Redesigning a helical minibinder against a cyclophilin-like protein

The starting design is a 67-residue minibinder whose two helices lie mainly against the strands of its target, a cyclophilin TM1367-like domain-containing protein from the TACK group. All structures and binding outcomes here are computed, not measured.

Target sequence: MSGARIPIVVHVEGLEEVEGELHRFAAPLTVDEVVKRLPIEGFVARWQNAVYIITEIRRGVEKSVTKLEKGDIFYWSPEQALGIALSQHAAPSQTIKIGSVGRGADEISKARVGARMRIFSKNV

Starting design: QPHFFERLADRIERIAGILKRIINRLLQRLSRRHGESEEALQIARDMYELLNEQLEALRELRAEARQ

Computed backbone of the complex, before any changes:
């Protein structure tokens, strides 16, 4: 049984828009909170091979992962952050996988620290 | 002493995280206003970049120490 897939767009200032999706069944409470707050924007920060933006979302960990794949969209509880993994690597502690931008990670990898990133729902 | 170092590192990381969130909120406010805040916006962006760099470095050092 597949969960609901919620199409989104990620845009970093100066880059091309990237399509992605949120996966409700991966973390229903966290995804619902993210969806309620779309559009979300923030300023890019980096940690290892991931970019993230700080949000107002306060969520405990539903089911953490220990590994991220390139393109994974994740919620990083200690930072109250939404992030995108740019390669395969160990997940930060208390990290929830909530979706993916797939190969769109290649465009996102060009993001500079301090650039504005916007995440919004893709209307059909 | 490892206990003391870990407690100090935790405190520093927490303080830096709080500062980063404050600067992020300032950035959001300044970037939504037009005009006269360009110097303030650039200063805030510079502080955000510096804090991000320092937090990344601290986290790398902690990861190495735990191996």

The binder's first helix sets K20, R21 and N24 against target I54, and L27 and Q28 against target F43. On its second helix, Y48 lies over target F43, A45 and G114, while R59 forms a salt bridge with target E79. This design is the current lead until a mutant outdoes it. Residues belong to the binder unless marked as the target's.

1. Q: Would L27P/R59K be expected to bind better or worse than the current lead? A: Worse. No reliable pose emerges to show what becomes of L27's contact with target F43 or R59's salt bridge. Proline may disrupt the first helix, though its effect cannot be separated from the lysine's.

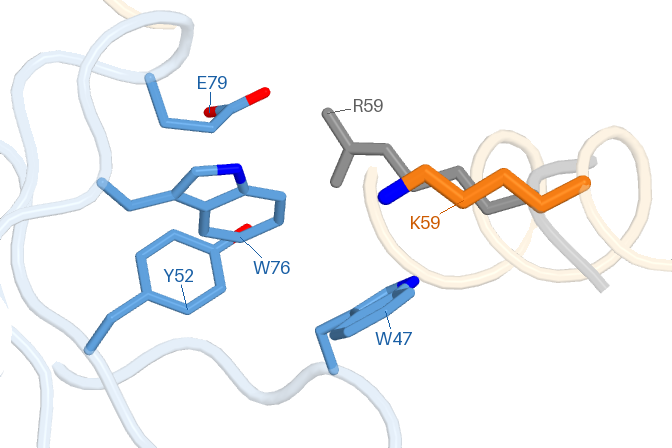
R59K, overlaid on the earlier pose near target W47, Y52, W76 and E79, with the old side chain gray, the new one orange and target residues blue. The close-ups each come from a single predicted structure, whose polar contacts are dashed; the discussion ignores those that don't recur across predictions.

2. Q: Does Q28R/E56F/R59N retain, exceed or fall short of the current lead's predicted binding? A: It falls short, and its placement is uncertain. Previously Q28 touches target F43, and E56 and R59 touch target W47. Short, neutral asparagine probably cannot replace arginine's pairing with target E79.

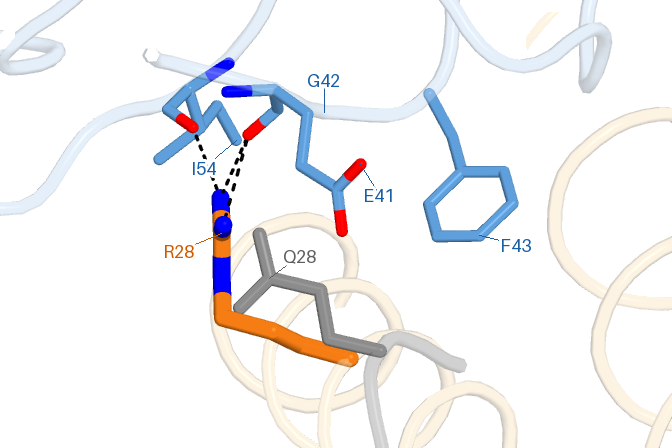
Q28R beside target E41, G42, F43 and I54.

3. Q: Is E49V/Q54I predicted to be the better binder? A: Yes, and it becomes the current lead. V49 touches target V113 as the glutamate did, and a nonpolar side chain plausibly suits that neighbor better. Position 54 makes no lasting target contact either way, while E56 loses a hydrogen bond to the backbone of target Q48.

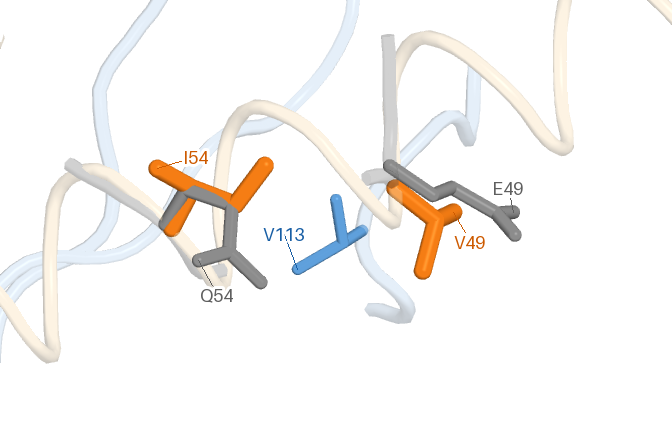
E49V/Q54I, shown with target V113.

4. Q: True or false: R21N/S31Y/V49Y is modelled to bind less tightly than the current lead. A: True. N21 only grazes target I54 and lacks arginine's hydrogen bond to the backbone of target E79. Y31 trades a hydrogen bond to target R116 for packing against target F43 and R116, and Y49 still meets target V113. The lost bonds may outweigh the added packing.

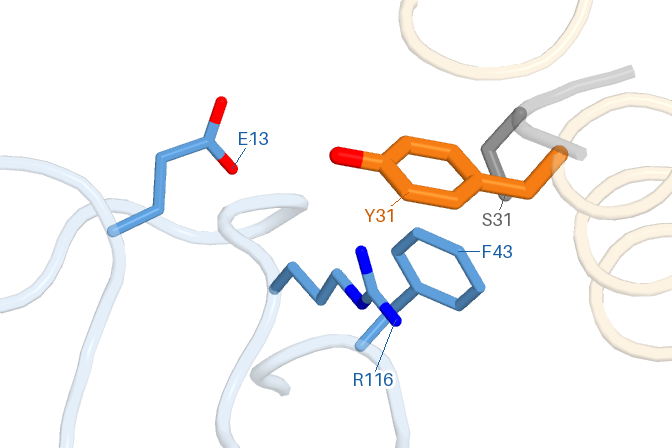
S31Y beside target E13, F43 and R116.

5. Q: Is R21D/L27V/R59F predicted to bind better or worse than the current lead? A: Far worse, with no dependable pose. Both replaced arginines engage target E79, and L27 rests on target F43. Removing both positive charges and putting aspartate near an acidic residue is a likely cause.

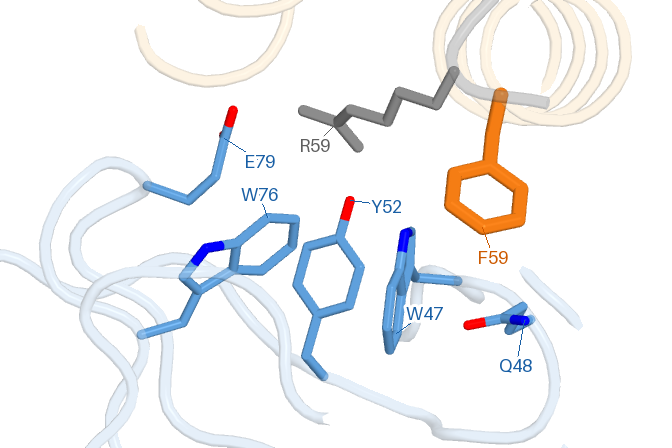
R59F among target W47, Q48, Y52, W76 and E79.

6. Q: Does the computed binding of Y48F/A57V/R59L match, exceed or trail the current lead's? A: It trails. F48 gives up tyrosine's hydrogen bond to the backbone of target F43 but adds contact with target V44, and position 57 stays off the interface. L59 touches target Q48 instead of target W47 and E79, so the missing salt bridge is a suspect. R45 also comes close to the like-charged target R116.

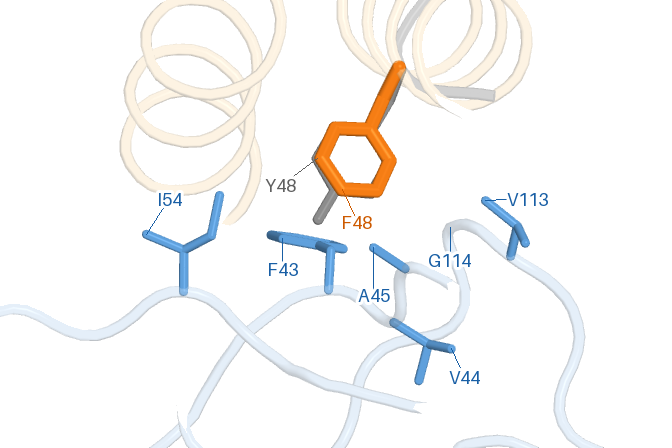
Y48F among target F43, V44, A45, I54, V113 and G114.

7. Q: Is K20Y/N52T expected to outdo the current lead? A: No, it is predicted to be far worse and cannot be placed with confidence. In the lead, K20 hydrogen-bonds to target Y52, and N52 to the backbone of target R46. A bulky ring at 20 or a shorter reach at 52 may fit poorly.

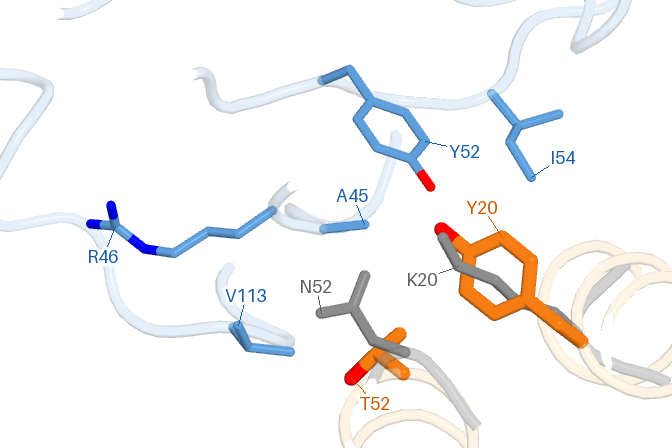
K20Y/N52T with target A45, R46, Y52, I54 and V113.

8. Q: True or false: L27R/Y48F/E56W has weaker predicted binding than the current lead. A: True. R27 gains a salt bridge with target E41, W56 leans on target Q48, and F48 again lacks tyrosine's hydrogen bond. The binder shifts, gaining other contacts but pulling Q28 off target F43 and N52 off target A45 and R46. The gains apparently do not repay those losses.

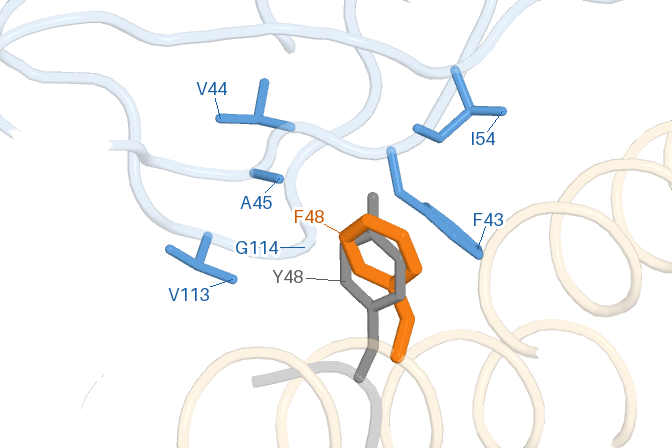
Y48F with target F43, V44, A45, I54, V113 and G114.

9. Q: Would Q28I/L41M/E64R be expected to bind better or worse than the current lead? A: Better, so all three replacements carry forward. I28 keeps glutamine's contact with target F43, and M41 newly reaches the same ring, suggesting that it favors nonpolar cover. Position 64 has no steady target partner, and R21 gains a hydrogen bond to target Q80.

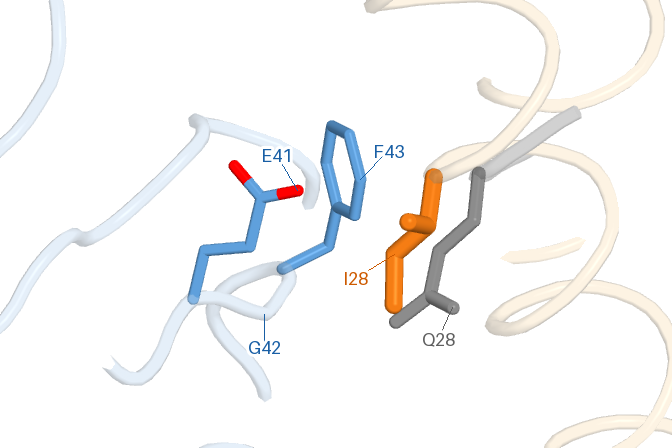
Q28I beside target E41, G42 and F43.

10. Q: Does R21H/N24K/L27I retain, exceed or fall short of the current lead's predicted binding? A: It falls far short, leaving no trustworthy pose. In the lead, R21 and N24 cover target I54, R21 bonds to target E79 and Q80, and L27 meets target F43. Changing all three may unseat the first helix.

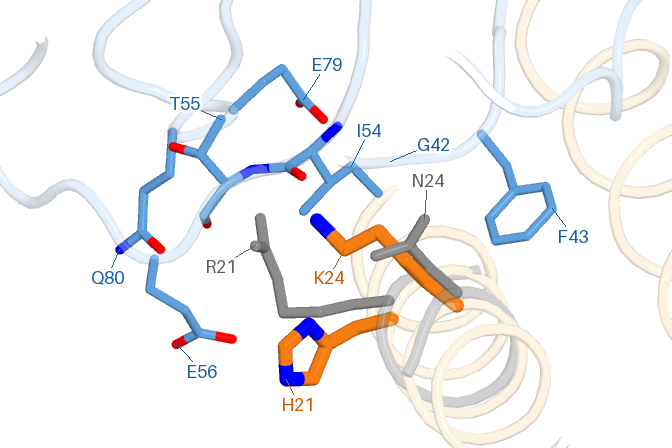
R21H/N24K, overlaid on the earlier pose, with target G42, F43, I54, T55, E56, E79 and Q80.

11. Q: Is R21H/N52Y/E56V predicted to be the better binder? A: No, it is predicted to be worse. H21 keeps arginine's contacts except the bond to target Q80. Binder Y52 loses the hydrogen bond to the backbone of target R46, V56 leaves the interface, and R59 parts from target W47 and E79. Tyrosine's bulk may be prying the second helix away.

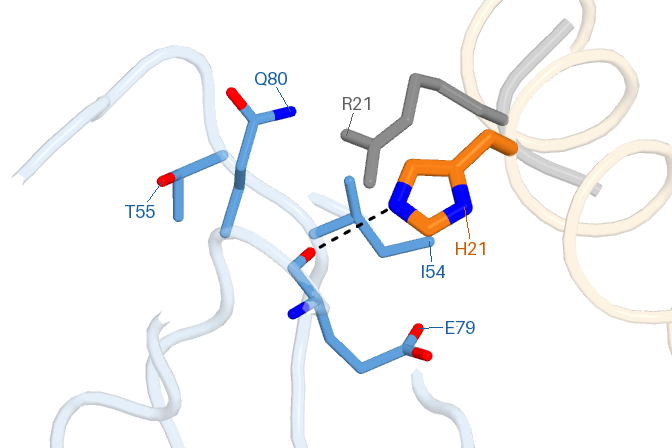
R21H beside target I54, T55, E79 and Q80.

12. Q: True or false: L27F/R59K is modelled to bind less tightly than the current lead. A: True, by a wide margin, and its pose is unresolved. Phenylalanine may crowd target F43 where leucine fits. Lysine keeps the charge but lacks arginine's flat, branched tip, which may matter for engaging target W47 and E79 together.

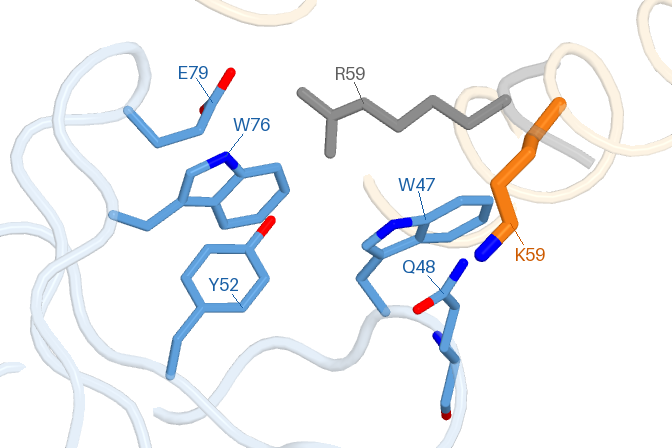
R59K, overlaid on the earlier pose, with target W47, Q48, Y52, W76 and E79.

13. Q: Is G17S/S37D/Y48F/E60T predicted to bind better or worse than the current lead? A: Better, and it takes over as lead. S17 adds a hydrogen bond to target E79, and F48 exchanges tyrosine's bond for contact with target V44 and V113. Loop residue D37 stays clear, T60 only brushes target W47, and R59 regains target W76. Y48F also appears in two losing mutants, so it cannot take sole credit.

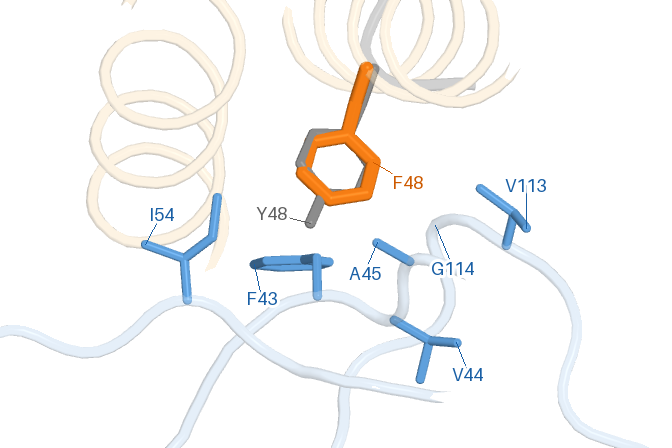
Y48F against target F43, V44, A45, I54, V113 and G114.

14. Q: Does the computed binding of I28V/F48N match, exceed or trail the current lead's? A: It trails by far, with no reliable placement. Both original residues touch target F43, and F48 also spans target V44, A45, V113 and G114. Small, polar asparagine probably covers this nonpolar patch poorly, and the shorter valine may add to the loss.

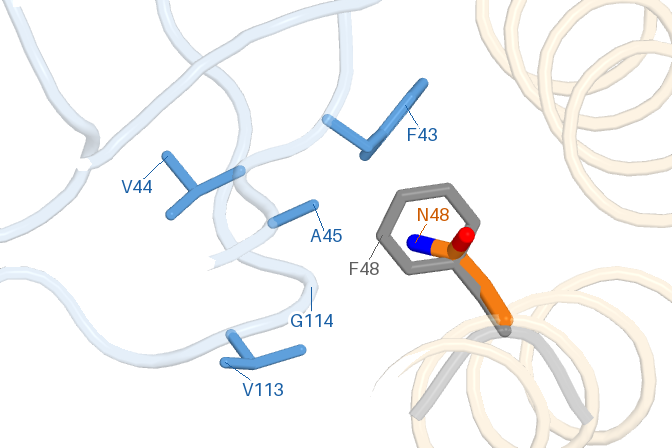
F48N among target F43, V44, A45, V113 and G114.

15. Q: Is K20A/I22R/N52I expected to outdo the current lead? A: Yes, and all three replacements are kept. I52 loses asparagine's hydrogen bond but still touches target A45 and V113, which plausibly prefer a nonpolar partner. A20 gives up lysine's bond to target Y52, perhaps making room: R59 now bonds to that tyrosine, and N24 to the backbone of target I54. R22 makes no lasting target contact.

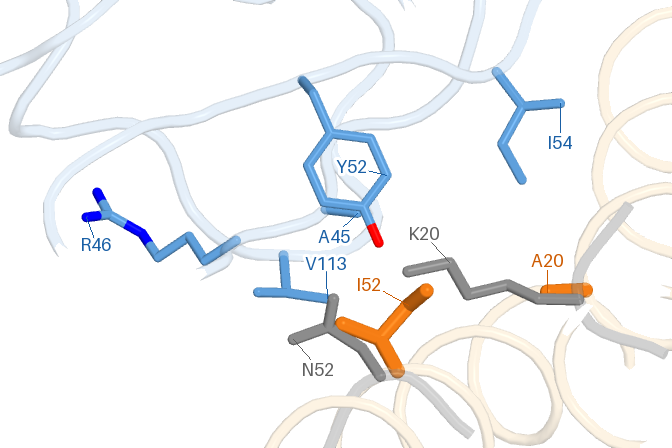
K20A/N52I with target A45, R46, Y52, I54 and V113.

16. Q: True or false: R25Y/R59H has weaker predicted binding than the current lead. A: True. Y25 loses the salt bridge to target E56. H59 still touches target W47 but no longer reaches target Y52, W76 or E79. Losing two charge pairs is the likely cost.

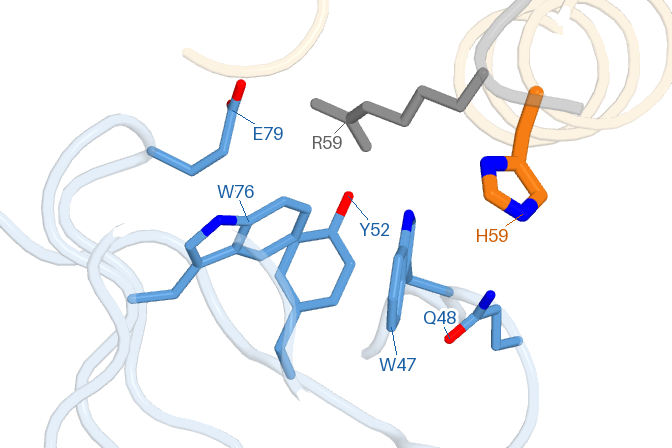
R59H among target W47, Q48, Y52, W76 and E79.

17. Q: Would I12A/L27M/A63Q be expected to bind better or worse than the current lead? A: Neither; it is about the same, and the lead stands. M27 rests on target F43 as leucine does, suggesting that a flexible nonpolar chain is tolerated. Position 12 stays off the interface. Q63 reaches target W47 and S31 bonds to target R116, without evident net benefit.

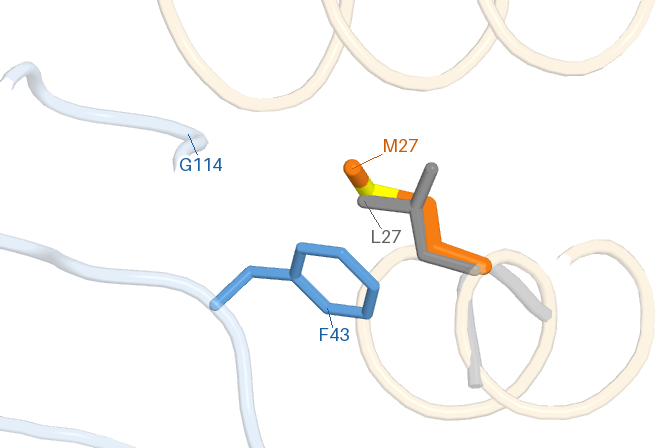
L27M beside target F43 and G114.

18. Q: Does A20R/R25Y/R45F retain, exceed or fall short of the current lead's predicted binding? A: It falls far short, and no convincing pose is found. Neutral rings cannot reproduce the salt bridges from R25 to target E56 and from R45 to target E13, which may explain the drop. Arginine might also crowd the space that A20 leaves near target I54.

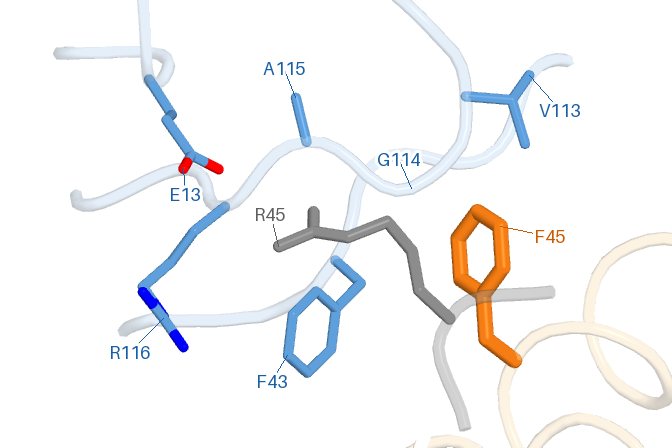
R45F among target E13, F43, V113, G114, A115 and R116.

The best design overall is mutant 15, which also carries the replacements of mutants 3, 9 and 13 and is predicted to bind far better than the start.

Final design: QPHFFERLADRIERIASILARRINRLLIRLSRRHGEDEEAMQIARDMFVLLIEILEALRTLRARARQ

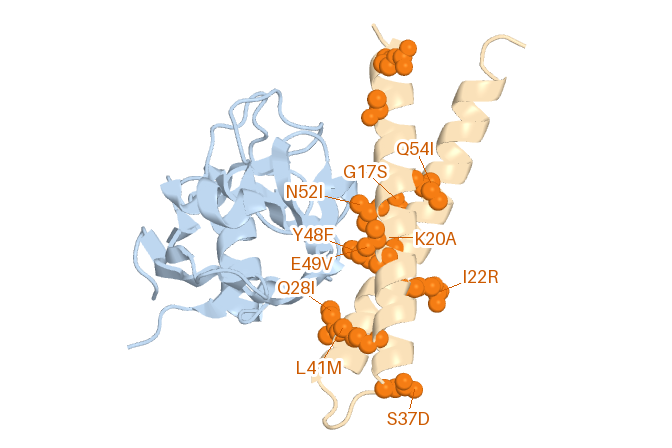
The final complex, with the target pale blue, the binder pale orange and side chains that differ from the start as orange spheres.

The predictions favor a nonpolar center: L27, I28, M41 and F48 around target F43, with V49 and I52 on target V113. Around it they favor arginines facing acidic residues, with R25, R45 and R59 pairing with target E56, E13 and E79, respectively. R59 also lies against target W47 and W76, while R21 and N24 cover target I54 and hydrogen-bond to the target's backbone.

Because replacements always come in groups, each preference is an inference. Even so, every mutant that replaces R21, R25, R45 or R59 fares worse, even with lysine at 59. The predictions also argue against tyrosine or arginine at 20, a small polar residue at 48, threonine or tyrosine at 52, and any tested alternative to leucine at 27 except methionine.